# Reshaping an antibody interface with a Leptospira CENP-V/GFA protein

The target was a CENP-V/GFA domain-containing protein from Leptospira. Its site combined strands bearing aromatic and aliphatic side chains with two loops, one rich in small residues and the other highly charged.

Target sequence: MSLKKYLGSCRCKKVRFEVWIDLTQGTFKCNCTSCIKARFWGASALPENFKYLEGEKEITVYSTRIDGMFCKHCGVGIGGGGDIPEAGGKFIAINLGALDNLDPKEWASAPVSYLDGLHDRWDREPEFISHL

Starting antibody Fv: VH: EVQLQQSGPELVQPGASVKISCKTSGYTFVFLVVHWVKQSHGKSLEWIGGILLNLGQTSYKQSFKDKATLTVDKSSSTAYMELNSLTSEDSAVYYCATNGIGYWGQGTLVTVSA VL: DILLTQSPAILSVSPGERVSFSCRASQSVSNRFHWFQQRINGSPRLLIEYATDSISGIPSRFSGSGSGTDFTLTINSVESEDIADYYCQQFYSSPWTFGSGTKLEIK

Structures and binding outcomes alike were computed, not measured. H: and L: mark the binder's heavy and light chains, unprefixed residues belong to the target, and numbering runs sequentially along each chain.

## 1. H:Phe31→Val

In the starting design, the first parent, H:Phe31 of CDR-H1 lay among Phe28, Ser44, Phe91, Leu115 and Trp122. Following the change to valine, the binder was predicted to bind less tightly. The variant could not be placed reliably on the target, but valine was probably too short to fill this largely hydrophobic pocket.

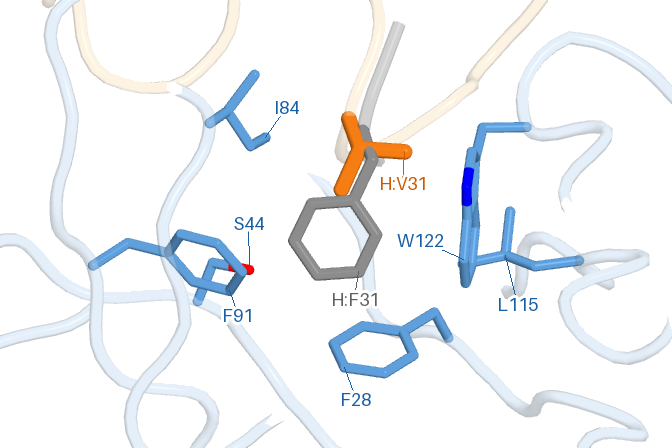
H:Phe31→Val near Phe28, Phe91 and Leu115, with the old side chain gray, the new one orange and target residues blue. These views use one predicted model apiece and draw its polar contacts as dashes; the text goes by what most predictions agree on, which may be fewer bonds.

## 2. H:Gly100→Tyr

H:Gly100 in CDR-H3 had no consistent contact with the target. Introduced into the parent, tyrosine produced a gain in predicted binding and was carried forward. Its ring rested against Asp123, plausibly adding surface that glycine could not supply. Other contacts shifted too: H:Phe31 reached Ile84 and H:Leu55 reached Phe91, while the H:Thr28 backbone lost its hydrogen bond to Ser113.

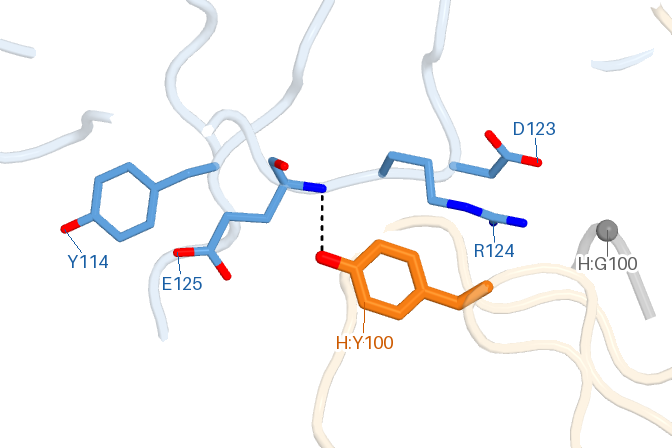
H:Gly100→Tyr near Asp123 and Arg124, with the old binder superposed on the new pose.

## 3. H:Gln57→Met

H:Gln57 in CDR-H2 touched Leu46 and Gly88 and hydrogen-bonded to the Lys90 backbone. With methionine in its place, computed affinity rose, and this variant became the parent. Methionine gave up the hydrogen bond but lay against Leu46, Gly88, Lys90 and Phe91, suggesting that a flexible nonpolar chain suited this patch better than an amide.

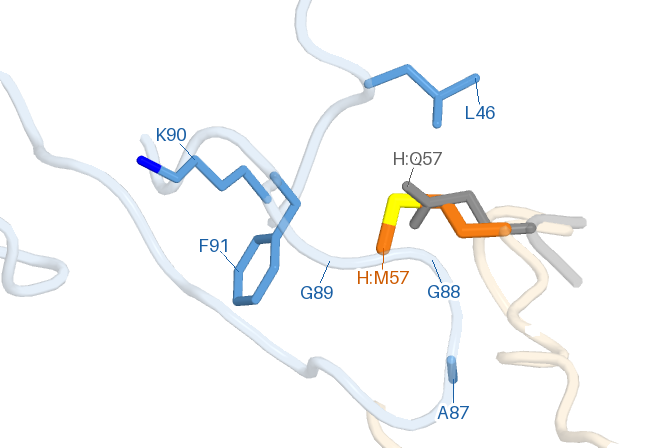
H:Gln57→Met among Leu46, Gly88, Lys90 and Phe91.

## 4. H:Phe29→Tyr

H:Phe29 in CDR-H1 contacted Ser113, Leu115 and Trp122. Following the change to tyrosine, the binder was expected to bind about as tightly as the parent, which was retained. Tyrosine kept Ser113 and Leu115, touched Asp123 and hydrogen-bonded to the Trp122 backbone. That bond may only have repaid the cost of taking the hydroxyl out of water.

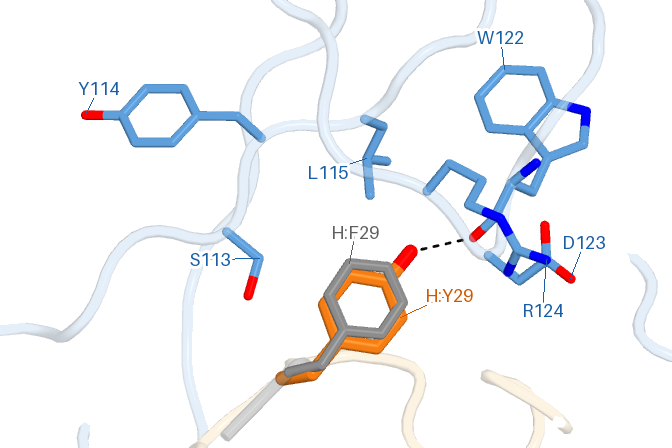
H:Phe29→Tyr beside Ser113, Leu115 and Trp122.

## 5. H:Leu55→Tyr

H:Leu55 in CDR-H2 nestled against Ser44, Ala45, Leu46 and Phe91. Tyrosine here produced a large loss in predicted binding and was dropped. It found a hydrogen bond to the Gly26 backbone but kept only Ser44 of leucine's partners, and neighbouring H:Asn54 lost its bond to Ser44. The ring apparently could not fit where leucine had sat.

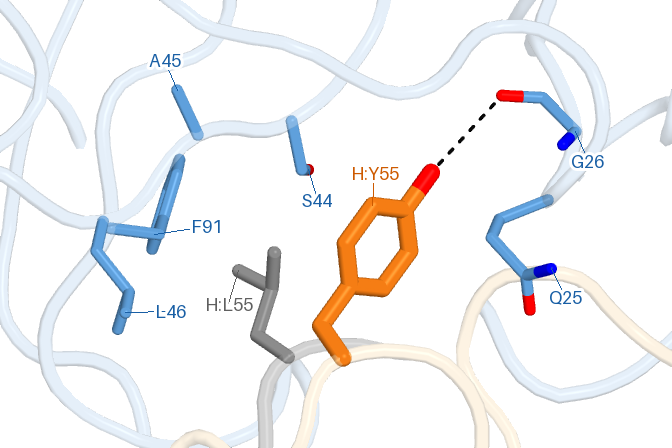
H:Leu55→Tyr with Gly26, Ser44, Ala45 and Leu46.

## 6. H:Val33→Ser

H:Val33 in CDR-H1 rested on Ala87. When it became serine, modelled affinity held steady, and the parent stayed. Serine only grazed Ala87, so valine's small nonpolar contact probably contributed little.

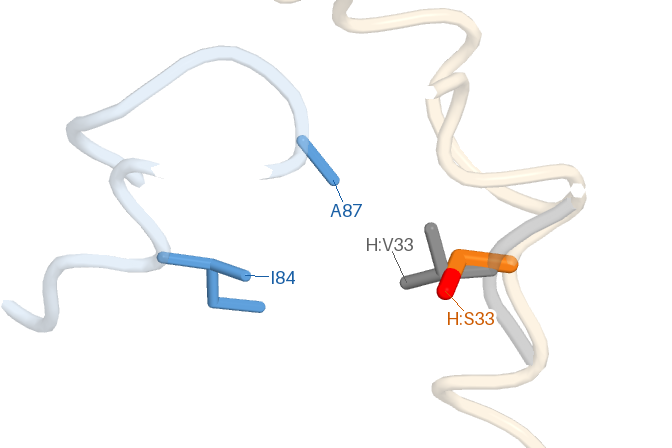
H:Val33→Ser near Ile84 and Ala87.

## 7. H:Val33→Ile

The same valine over Ala87 was next lengthened by a carbon. Following the change to isoleucine, the binder was predicted to bind much like the parent, and valine remained. Isoleucine still met Ala87, while H:Leu52 lost touch with Ile84. The extra bulk seemed to find nothing useful to fill.

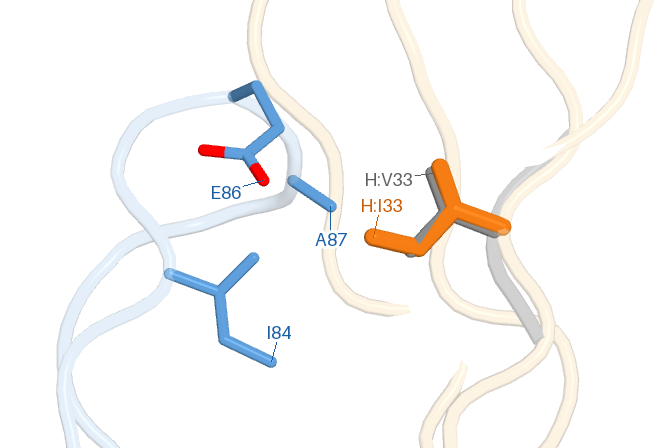
H:Val33→Ile near Ile84, Glu86 and Ala87.

## 8. H:Leu55→Phe

H:Leu55, still against Ser44, Ala45, Leu46 and Phe91, was replaced by phenylalanine. The change produced a large loss in computed binding and was discarded. Like tyrosine, phenylalanine retained only Ser44, and the H:Asn54 bond to Ser44 again disappeared. This pointed to the broad, rigid ring, rather than tyrosine's hydroxyl, as the likely problem.

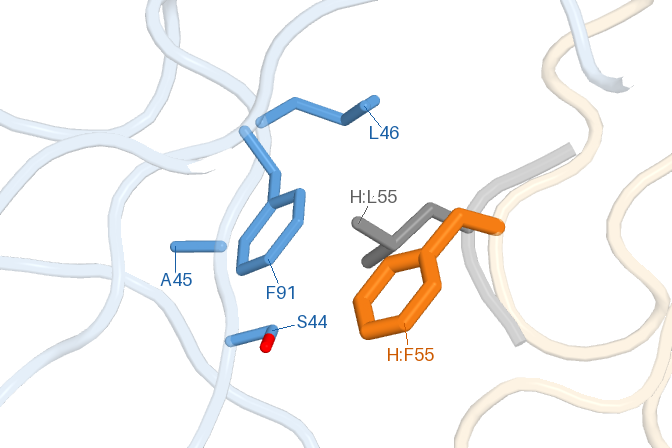
H:Leu55→Phe with Ser44, Ala45, Leu46 and Phe91.

## 9. H:Phe31→Ile

In the current parent, H:Phe31 touched Phe28, Ile84, Phe91 and Leu115. With isoleucine there, predicted affinity fell sharply, and phenylalanine stayed. As with valine, no dependable binding geometry emerged. Hydrophobicity alone seemed insufficient, perhaps because neither β-branched residue could reproduce the reach and flat face of the ring.

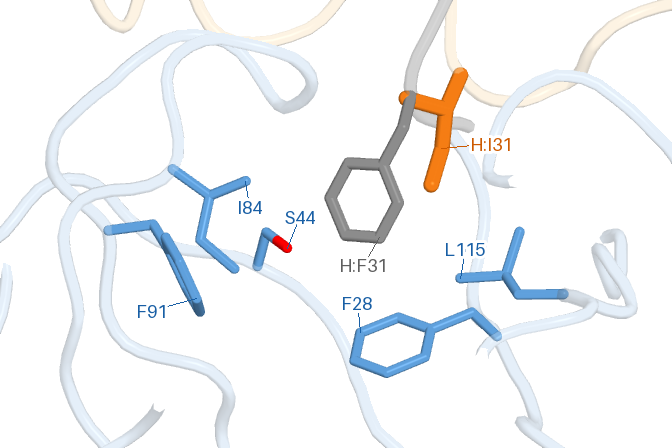
H:Phe31→Ile with Phe28, Ile84, Phe91 and Leu115.

## 10. L:Arg32→Leu

L:Arg32 in CDR-L1 formed a salt bridge with Asp120 and hydrogen-bonded to its backbone, though it also lay near the like-charged Arg121. Following the change to leucine, the binder was expected to bind less tightly, so arginine was kept. Leucine made no lasting target contact, and L:Tyr50 lost its hydrogen bond to Asp123. Pairing with Asp120 presumably outweighed any repulsion from Arg121.

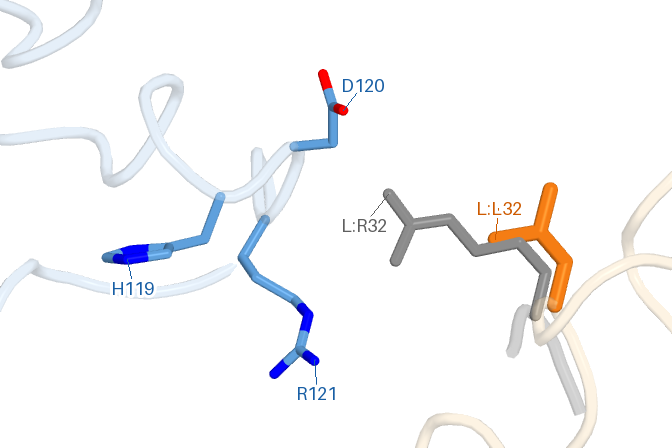
L:Arg32→Leu near His119, Asp120 and Arg121.

## 11. L:Ser94→Val

L:Ser94 in CDR-L3 had no regular partner on the target. Introduced into the parent, valine produced a gain in modelled binding and was carried forward. It contacted Pro85 and Glu86, probably covering the proline ring and glutamate's aliphatic stem with its methyl groups. The gain came even though H:Phe31 lost contact with Ile84, and H:Leu55 with Phe91.

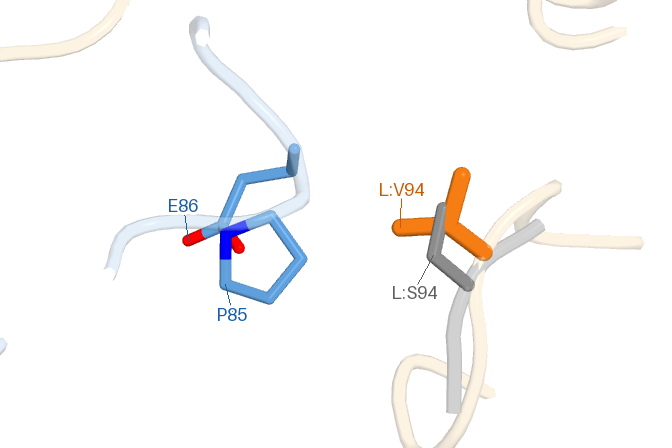
L:Ser94→Val beside Pro85 and Glu86.

## 12. H:Thr58→Ser

H:Thr58 in CDR-H2 shared a main-chain hydrogen bond with Gly88. When it was trimmed to serine, computed affinity held steady, and the change was not kept. The bond persisted, consistent with an interaction that depended on backbone position and had little need of threonine's methyl group.

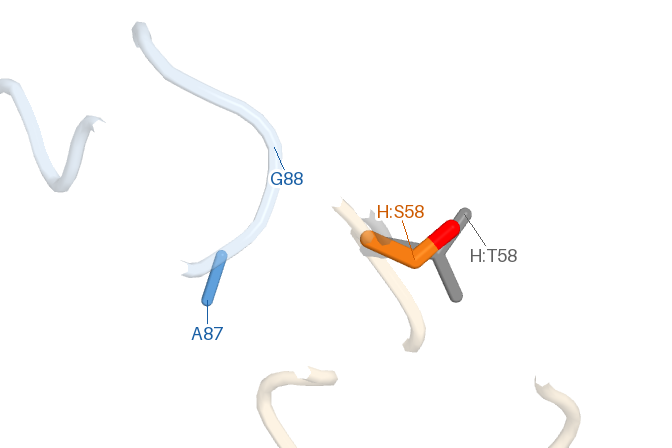
H:Thr58→Ser beside Ala87 and Gly88.

## 13. L:Asp53→Glu

L:Asp53 in CDR-L2 made a salt bridge with Arg121. Following the change to glutamate, the binder was predicted to bind about as tightly as the parent, which stayed in place. The bridge survived, suggesting that charge mattered more than length. New contacts from H:Phe31 and H:Tyr100 to Trp122 brought no evident benefit.

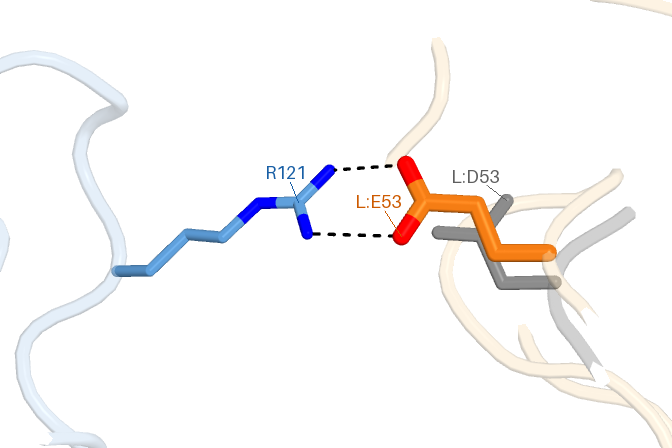
L:Asp53→Glu with Arg121.

## 14. H:Phe29→Asn

H:Phe29 now lay against Ser113 and Leu115. Asparagine produced no net change in predicted binding and was not adopted. It kept Leu115, lost Ser113 and, like tyrosine earlier, hydrogen-bonded to the Trp122 backbone. A ring thus appeared dispensable here, with the polar contact perhaps making up for lost surface.

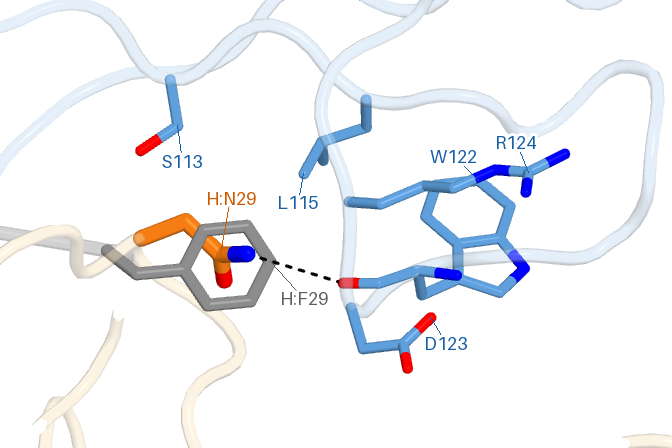
H:Phe29→Asn near Ser113, Leu115 and Trp122.

## 15. H:Val34→Ile

H:Val34 belonged to CDR-H1 but did not consistently touch the target. With isoleucine substituted, modelled affinity stayed level, and the parent was retained. Isoleucine did not engage the target either, which probably explained the indifference.

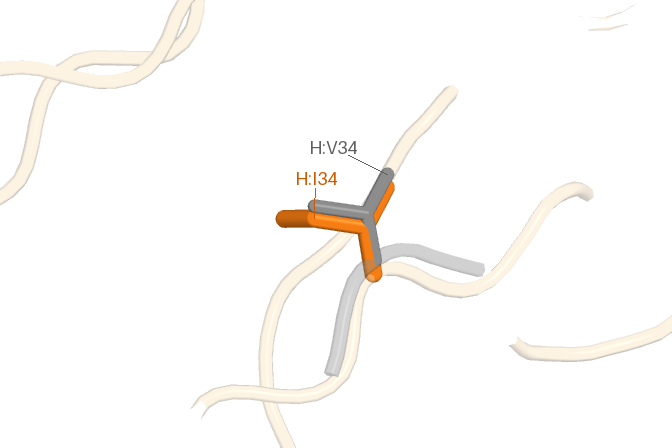
H:Val34→Ile, with no target residue near enough to show.

## 16. H:Val33→Ile

H:Val33, still on Ala87, was again changed to isoleucine, this time in the parent carrying L:Val94. Following the change, the binder was expected to bind about as tightly as before, and valine stayed. Isoleucine now reached Glu86 as well as Ala87, but the added contact seemed to be worth little.

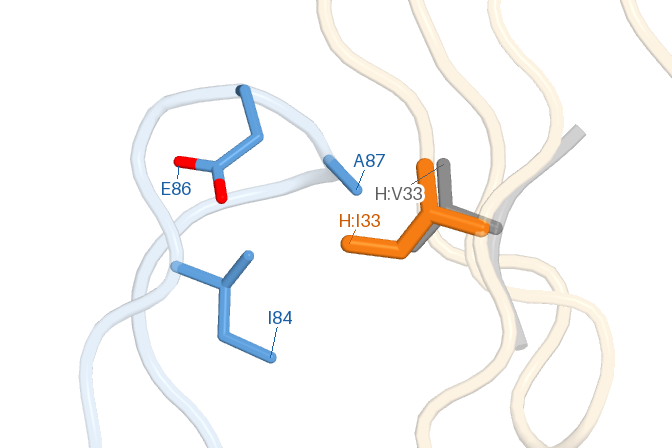
H:Val33→Ile alongside Ile84, Glu86 and Ala87.

## 17. H:Phe31→Tyr

H:Phe31 sat among Phe28, Phe91 and Leu115. Introduced into the parent, tyrosine produced a loss in computed binding and was dropped. The ring kept those neighbours and gained a hydrogen bond to Ser44, but H:Asn54 lost its own bond to that serine. Farther off, the L:Arg32 bond to the Asp120 backbone and the L:Asp53 bridge to Arg121 also went. The hydroxyl may have competed for Ser44 and nudged the binder out of position.

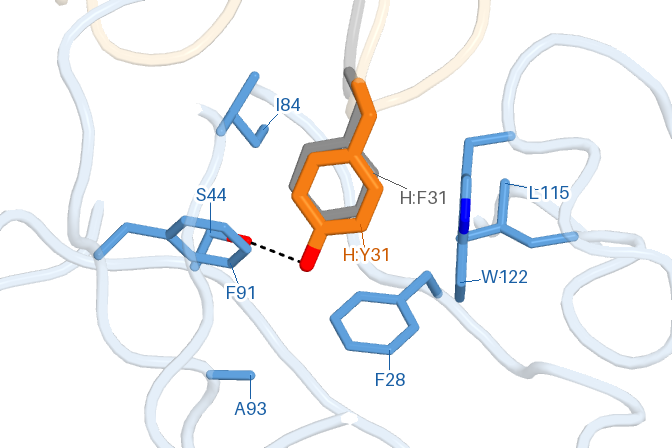
H:Phe31→Tyr among Phe28, Ser44, Phe91 and Leu115.

## The best design and what the target wanted

The best design combined H:Gly100→Tyr, H:Gln57→Met and L:Ser94→Val. Its interface was modelled with confidence, and its predicted binding was far better than that of the starting Fv.

Final sequence: VH: EVQLQQSGPELVQPGASVKISCKTSGYTFVFLVVHWVKQSHGKSLEWIGGILLNLGMTSYKQSFKDKATLTVDKSSSTAYMELNSLTSEDSAVYYCATNYIGYWGQGTLVTVSA VL: DILLTQSPAILSVSPGERVSFSCRASQSVSNRFHWFQQRINGSPRLLIEYATDSISGIPSRFSGSGSGTDFTLTINSVESEDIADYYCQQFYSVPWTFGSGTKLEIK

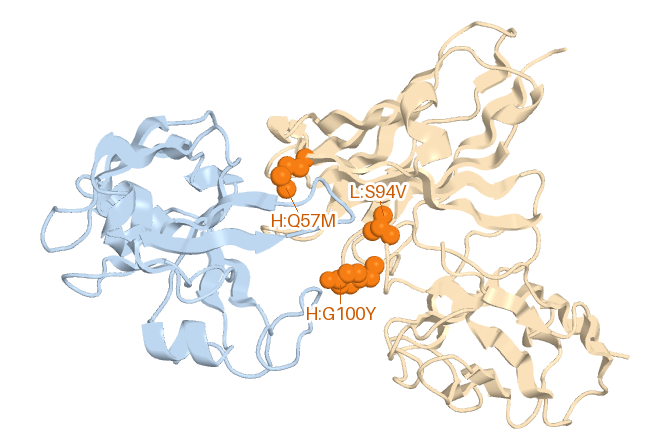
The final complex, with the target pale blue, the binder pale orange and side chains that differ from the start as orange spheres.

The predictions favored a closely fitted hydrophobic centre, with phenylalanine at H:31 against Phe28, Phe91 and Leu115, and leucine at H:55 against Ser44, Ala45 and Leu46. Around it they favored added side-chain contact: flexible, nonpolar methionine at H:57 by Leu46 and Phe91, tyrosine at H:100 over Asp123, and compact valine at L:94 on Pro85 and Glu86. At the charged loop they preferred arginine to leucine at L:32, opposite Asp120, and accepted either acid at L:53, opposite Arg121. Positions H:29, H:33, H:34 and H:58 tolerated the changes tried without benefiting from them.

On these predictions, the things to avoid were β-branched side chains or a ring hydroxyl at H:31, aromatic rings at H:55, and loss of the positive charge facing Asp120.